The starting design is a nanobody that sits against helices and both chain ends of a Toprim domain-containing protein from Candidatus Aenigmatarchaeota archaeon. All structures and binding effects here are computed, not measured.

Target: MDKEMEAFLELKNLVEKMNVEISCVLVEGRKDKEALQKIGYKGKIVYANELRKAKGKIVILTDFDEEGKEIAKRIIRILGERNVDMFFRNEIGKILKSIGRNDIQAISNLCKKYEKFL

Starting binder: QVQLVETGGGSVQAGDSLTLSCAASERGVSIYKMGWYRQVPGKEREPVAALNLSTGKANYADSVEGRFTISRDNAKNTMYLRMSSLKPEDTAVYYCAAVTLPRRNFYKLYWGQGTQVTVSS

A model of the two together, with the target as the first chain:
């Protein structure tokens, strides 16, 4: 099975779980928000520079490169570990790593390639 | 719960036509898309064509658009890929695939065993 096709389906299924289980996703920018909406996330999306709008159980989806990880660590310190869910961030990171990517934009690329076929 | 059986593969000359068939049998689940994928040894499997069973919309890879046609016979629960103007680069193992959306919105992908298509120059 094509690794990218598997990653795309795994992301779709994981996002369906996010739609049921989490309250809010934090992203860095507009293109990251669009990528999450395209793969099927239906919940609240908040920009990382507007943390006061984040409520409930929060998933942080900054990129998985060094800068994105540092941004995530800073956000965890501000919000407190009890308010942040690390499961979905870690699973998305693993899926993207399996196809050699470390950025949320990769989700958009997978959608462009596979959404009309899967 | 989904079984897919491809038939119709074979060896042909460049410029020839060939039609692949995929008979589906599903139990306890509903298929919402079916499609054809192909794989050349040493390369990743790539999409060729897909058919949304509720809307009837077909989508094609750029490399086959205008030459291949996907269709379905609902009475026989069989999907077809009519391939015309075949080229040596169409040589591959062709797989039928089905996408289900079972309970709880969980997407699942099923594959057939594949059928070889060989196009000689």
């Amino acid at each position: 099975m094509d690794k990218e096709m598997e990653a795309f389906l795994e992301l779709k299924n994981l996002v369906e779980k996010m739609n049921v289980e989490i309250s809010c996703v934090l992203v860095e920018g507009r293109k990251d928000k669009e990528a999450l909406q395209k793969i099927g996330y239906k919940g609240k999306i908040v920009y990382a520079n507007e943390l006061r709008k984040a409520k409930g159980k929060i998933v942080i989806l900054t990129d998985f490169d060094e800068e994105g990880k540092e941004i995530a660590k800073r956000i965890i310190r501000i919000l407190g570990e009890r308010n942040v869910d690390m499961f979905f961030r870690n699973e998305i990171g693993k899926i993207l790593k399996s196809i050699g990517r470390n950025d949320i934009q990769a989700i958009s690329n997978l959608c462009k390639k596979y959404e009309k076929f899967l | 719960q989904v079984q897919l059986v491809e038939t119709g593969g074979g060896s042909v000359q460049a410029g020839d036509s060939l039609t692949l068939s995929c008979a589906a049998s599903e139990r306890g689940v509903s298929i919402y898309k079916m499609g054809w994928y192909r794989q050349v040894p040493g390369k990743e499997r790539e999409p060729v064509a897909a058919l949304n069973l509720s809307t009837g919309k077909a989508n094609y890879a750029d490399s086959v658009e205008g030459r291949f046609t996907i269709s379905r016979d609902n009475a026989k629960n069989t999907m077809y890929l009519r391939m015309s103007s075949l080229k040596p680069e169409d040589t591959a193992v062709y797989y039928c695939a089905a996408v289900t959306l079972p309970r709880r919105n969980f997407y699942k992908l099923y594959w057939g065993q594949g059928t070889q298509v060989t196009v000689s120059s």

Numbering is sequential along each chain, not an antibody scheme. The binder's CDR3 lies against target helix residues Leu9, Lys12 and Asn13, while CDR1 and CDR2 meet the target's tail, Glu115 to Leu118. Framework residues contribute too, touching target Met5 and Phe117.

With tyrosine in place of binder Phe106 and glutamine in place of Leu109, both in CDR3, the complex shows greatly impaired predicted binding. No reliable pose emerges. Leu109 rests on target Leu9 and Leu118, where a polar amide may fit poorly, but either replacement could be responsible.

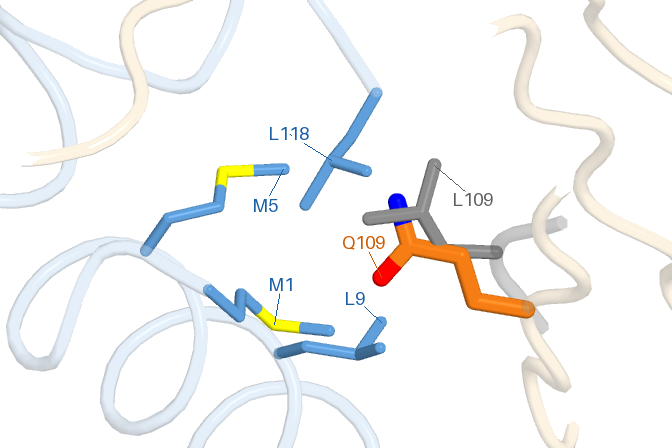
Glutamine in place of Leu109 near target Met1, Met5, Leu9 and Leu118, with the old side chain gray, the new orange and target residues blue. Throughout, dashed lines are the polar contacts of just the one model drawn; the text follows the consensus of the predictions, so the two can differ.

Glutamate in place of Lys33, in CDR1, seems to hurt modelled binding badly. The lysine touches target Leu118 and hydrogen-bonds to its backbone and that of Glu115. A carboxylate cannot donate such bonds and may be repelled by the target's C-terminus, though the new pose is too uncertain to tell.

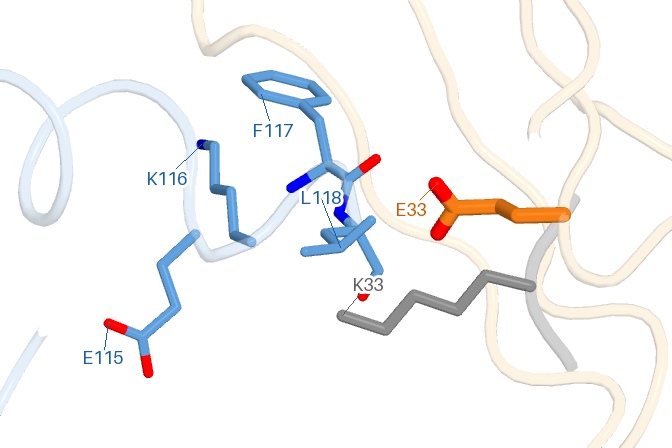
Glutamate in place of Lys33, beside target Glu115 to Leu118.

What valine in place of Lys33 does to predicted binding is improve it greatly. Valine gives up the hydrogen bonds but stays against target Leu118, suggesting that this spot prefers a compact nonpolar group to a charge. Binder Tyr32, Pro47 and Asn59 gain contacts, while Tyr37 and Trp111 lose some. This variant becomes the running best.

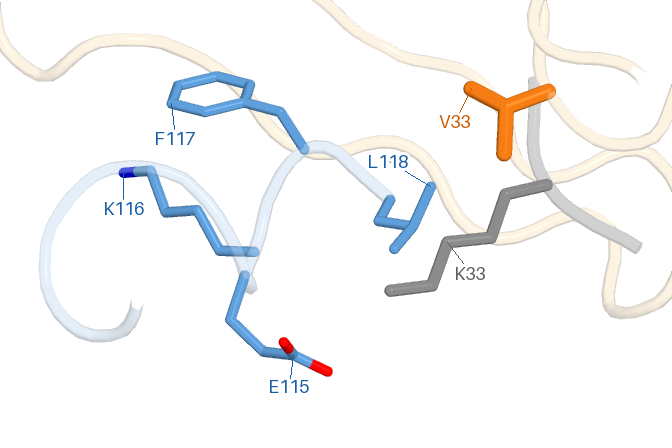
Valine in place of Lys33, beside target Glu115 to Leu118.

Should the binder carry isoleucine in place of Ala50 and tyrosine in place of Phe106, its affinity is expected to fall steeply. The variant cannot be placed with confidence. Ala50, in CDR2, lies against target Phe117, so crowding is plausible, although the pair does not isolate it.

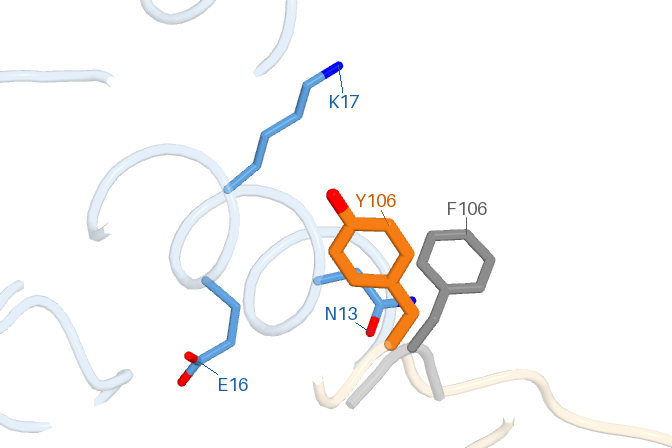
Tyrosine in place of Phe106, near target Asn13, Glu16 and Lys17.

With tyrosine in place of Arg104 and glycine in place of Asn105, computed binding improves. Tyrosine grazes target Glu16, whereas arginine has no steady partner. Glycine, like asparagine, only brushes target Asn13 and Glu16, and binder Phe106 comes off Asn13. These contacts do not explain the gain. Both CDR3 replacements are carried forward.

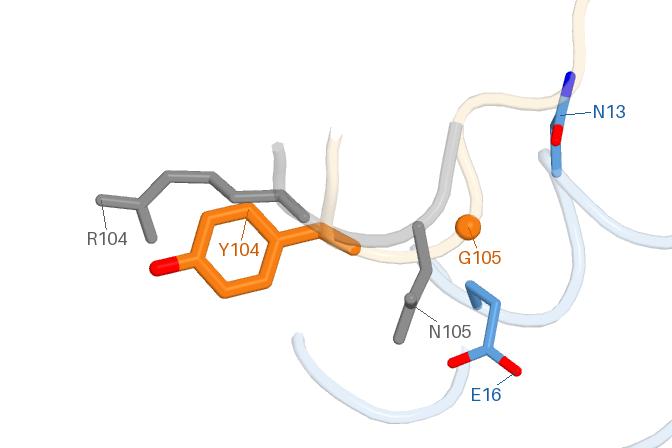
Tyrosine in place of Arg104 and glycine in place of Asn105, near target Asn13 and Glu16.

Phenylalanine in place of Tyr107 with proline in place of Lys108 seems to hurt predicted binding severely. Residue 107 keeps its hold on target Asn13 but leaves Leu9, Lys12 and Leu118, and binder Val99 also loses Leu118. Position 108 has no steady contact either way. The missing hydroxyl or proline's constraint on the loop could be the cause.

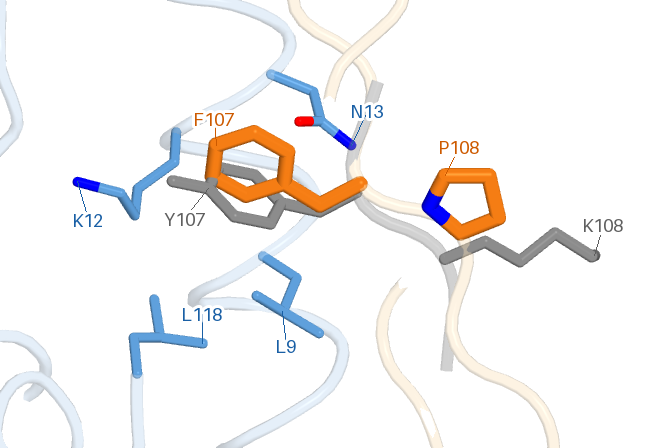
Phenylalanine in place of Tyr107 and proline in place of Lys108, with target Leu9, Lys12, Asn13 and Leu118.

Relative to the running best, isoleucine in place of Val99 does essentially nothing to modelled binding. Either side chain at this CDR3 position bridges target Leu9 and Leu118, so the extra carbon apparently fits without adding much. Valine stays.

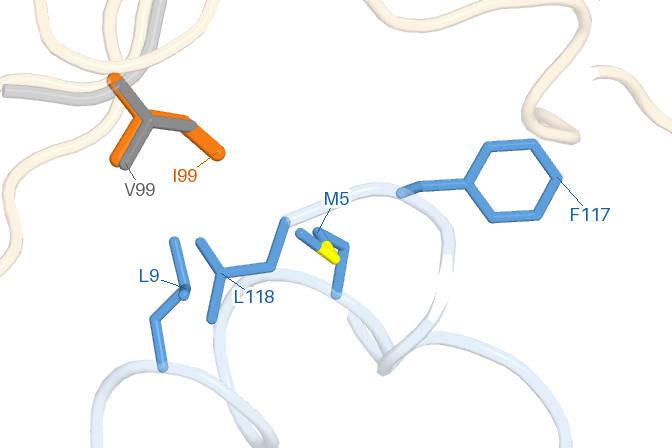
Isoleucine in place of Val99, among target Met5, Leu9, Phe117 and Leu118.

Should the binder carry aspartate in place of Ser54, its predicted affinity holds about steady. This CDR2 position has no lasting target contact before or after, which probably explains why the charge is tolerated. Serine is kept.

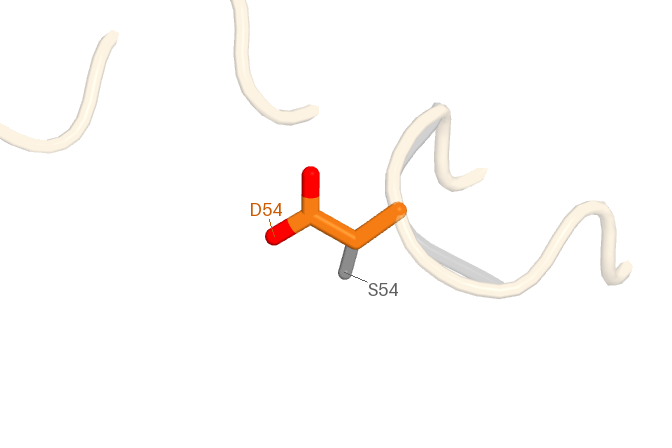
Aspartate in place of Ser54, with no target residue close enough to draw.

With aspartate in place of Tyr107, the complex shows much weaker computed binding. The hydrogen bond from this residue's backbone to target Asn13 survives, but the packing against Leu9, Lys12, Asn13 and Leu118 disappears. A short, charged side chain presumably cannot cover the surface that the ring does.

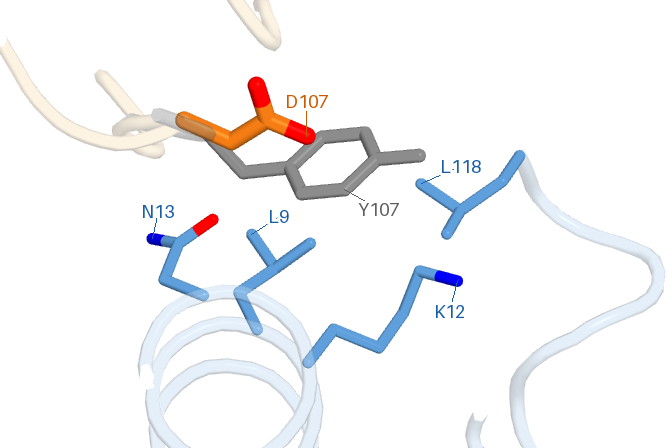
Aspartate in place of Tyr107, with target Leu9, Lys12, Asn13 and Leu118.

Tryptophan in place of Asn59, in CDR2, seems very damaging to predicted binding. Asparagine leans on target Lys116 and hydrogen-bonds to its backbone. The bulky indole probably cannot reproduce that close polar fit, though there is no dependable pose to inspect.

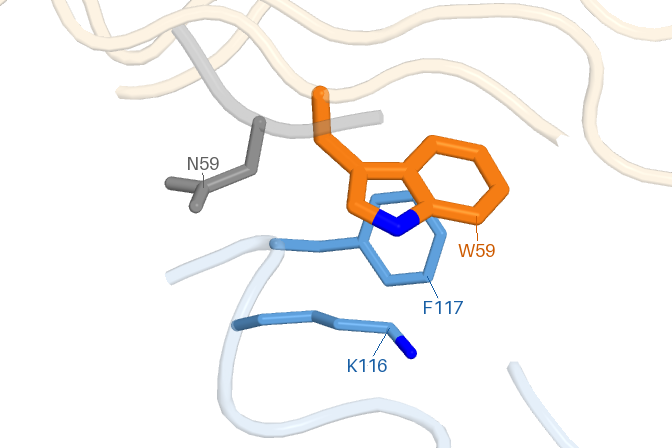
Tryptophan in place of Asn59, beside target Lys116 and Phe117.

What phenylalanine in place of Tyr104 does to computed binding is next to nothing. Both rings only skim target Glu16, so the hydroxyl appears dispensable here. The running best keeps tyrosine.

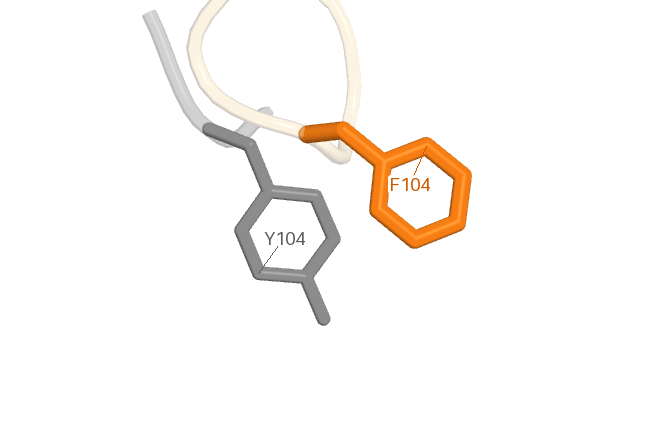
Phenylalanine in place of Tyr104, with no target residue near enough to show.

Should the binder carry aspartate in place of Pro102 and isoleucine in place of Leu109, its affinity is predicted to rise. Leu109 by now only brushes the target helix, whereas isoleucine settles against its Glu6 and Leu9. Binder Phe106 gains target Asn13, Glu16 and Lys17, while binder Tyr107 loses its packing on Asn13. Isoleucine's branching may suit the helix better, but position 102, without steady contact before or after, could also reshape CDR3. Both replacements join the running best.

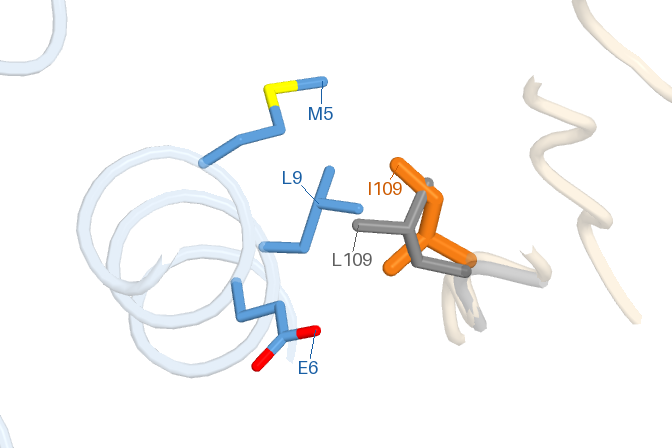
Isoleucine in place of Leu109, near target Met5, Glu6 and Leu9.

With histidine in place of Tyr104, modelled binding is practically unchanged. Histidine makes the same glancing contact with target Glu16, consistent with a peripheral position indifferent to the kind of ring. Tyrosine stays.

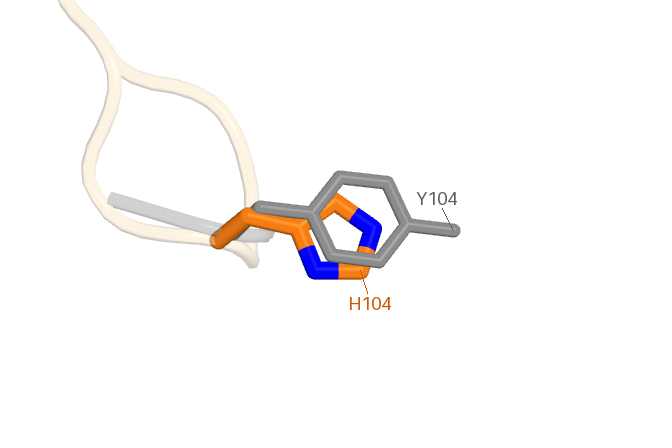
Histidine in place of Tyr104, with no target residue within drawing range.

Glutamate in place of Val99 with leucine in place of Gly105 seems to cost a great deal of predicted binding, and leaves no trustworthy pose. Glutamate would put a charge against target Leu9 and Leu118. Leucine might strain the loop where glycine skirts target Asn13 and Glu16. The two effects cannot be separated.

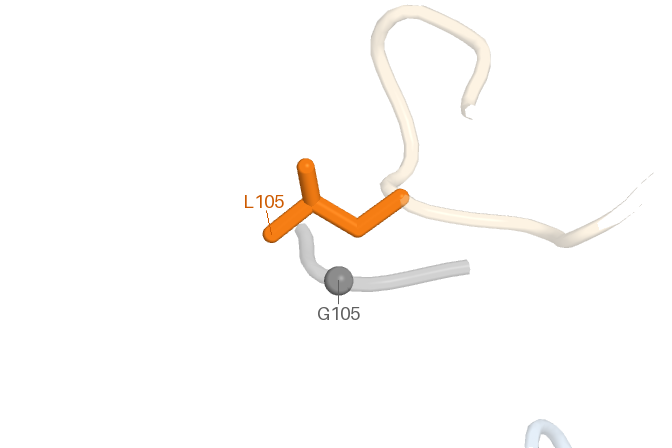
Leucine in place of Gly105, laid onto the earlier design's pose, with no target residue close enough to draw.

The effect of glycine in place of Val99 and phenylalanine in place of Tyr107 is to reduce computed binding sharply. The pose is again unresolved. Both original side chains touch target Leu9 and Leu118, so trimming them together may undermine one shared hydrophobic cluster.

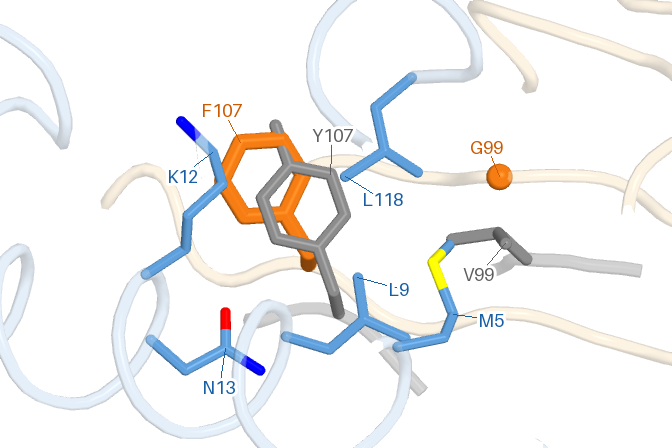
Glycine in place of Val99 and phenylalanine in place of Tyr107, with target Met5, Leu9, Lys12, Asn13 and Leu118.

Should the binder carry leucine in place of Val33 and histidine in place of Ala50, its expected affinity falls a long way. Leucine still meets target Leu118, and histidine keeps target Phe117, even adding a hydrogen bond to its backbone. But binder Asp62 loses its salt bridge to target Lys116, and binder Val99 loses Leu118. The added bulk may displace the tail.

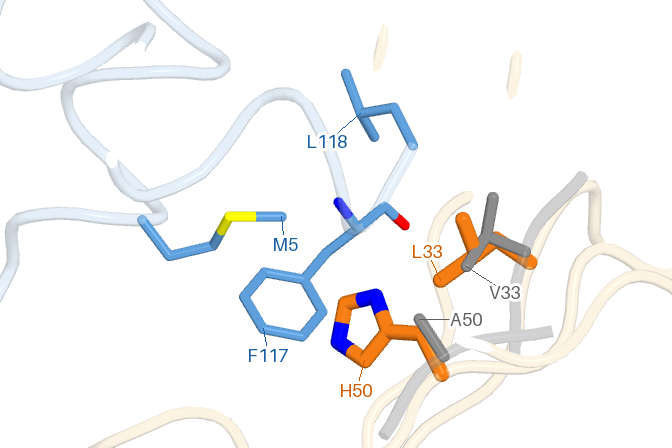
Leucine in place of Val33 and histidine in place of Ala50, near target Met5, Phe117 and Leu118.

With tyrosine in place of Phe106 alone, predicted binding is about the same. The ring still lies on target Asn13 and Glu16, though no longer on Lys17, and phenylalanine is retained. This tolerance hints that Gln109 and Ile50 caused the earlier paired losses, although those arose in different backgrounds.

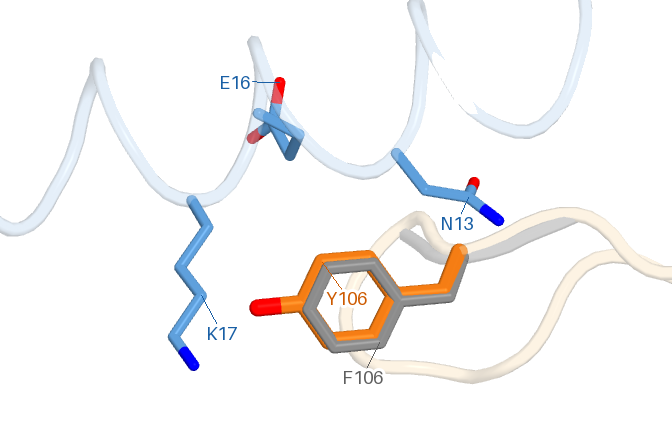
Tyrosine in place of Phe106, beside target Asn13, Glu16 and Lys17.

Alanine in place of Val99 with phenylalanine in place of Tyr107 seems to hurt modelled binding greatly. Alanine loses target Leu9 and scarcely reaches Leu118, while phenylalanine stays on the helix but lets go of Leu118. Binder Ile109 gains target Met5, and binder Phe106 loses target Glu16. A looser grip on the terminal leucine is a likely explanation, with neither replacement singled out.

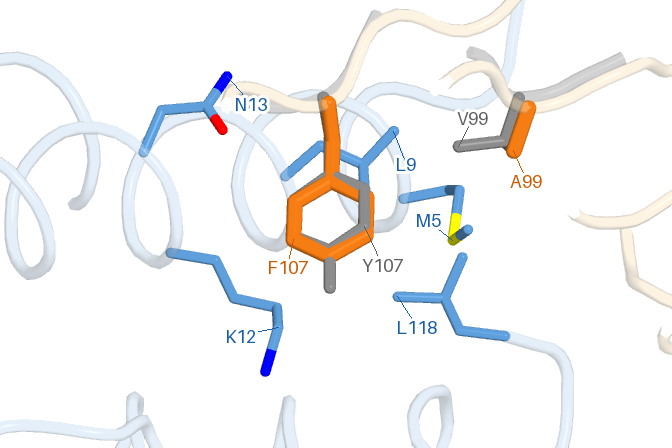
Alanine in place of Val99 and phenylalanine in place of Tyr107, with target Met5, Leu9, Lys12, Asn13 and Leu118.

The best design overall carries Val33, Asp102, Tyr104, Gly105 and Ile109. Its interface is confidently modelled, and it is predicted to bind far better than the starting design.

Final binder: QVQLVETGGGSVQAGDSLTLSCAASERGVSIYVMGWYRQVPGKEREPVAALNLSTGKANYADSVEGRFTISRDNAKNTMYLRMSSLKPEDTAVYYCAAVTLDRYGFYKIYWGQGTQVTVSS

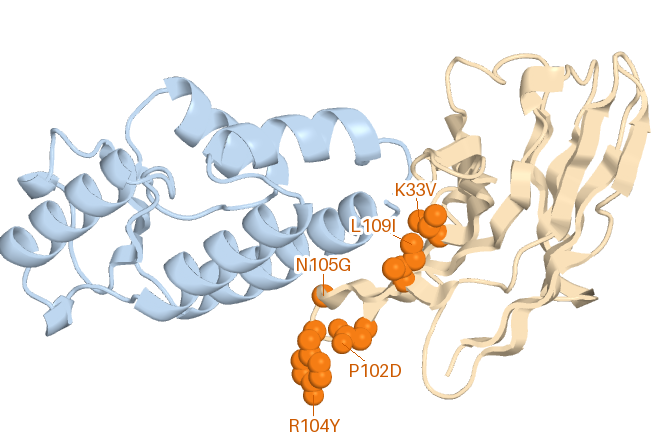
The final complex, with the target pale blue, the binder pale orange and side chains that differ from the start as orange spheres.

The predictions favor a binder that gathers target Leu9 and Leu118 into one hydrophobic cluster, using valine at 33, valine or isoleucine at 99, and tyrosine at 107. Along the target helix, they accept phenylalanine or tyrosine at binder position 106 and favor Ile109, at least together with Asp102. At the tail, they favor keeping binder Pro47 and the small Ala50 against target Phe117, with binder Asn59 hydrogen-bonding to target Lys116 and binder Asp62 pairing with its charge. Binder positions 54 and 104 look more permissive.

The predictions argue against a charge at binder position 33, aspartate at 107 and tryptophan at 59. Less certainly, because the replacements come in pairs, they also discourage enlarging Ala50, shrinking or charging Val99, removing the hydroxyl of Tyr107, and putting proline at 108 or glutamine at 109.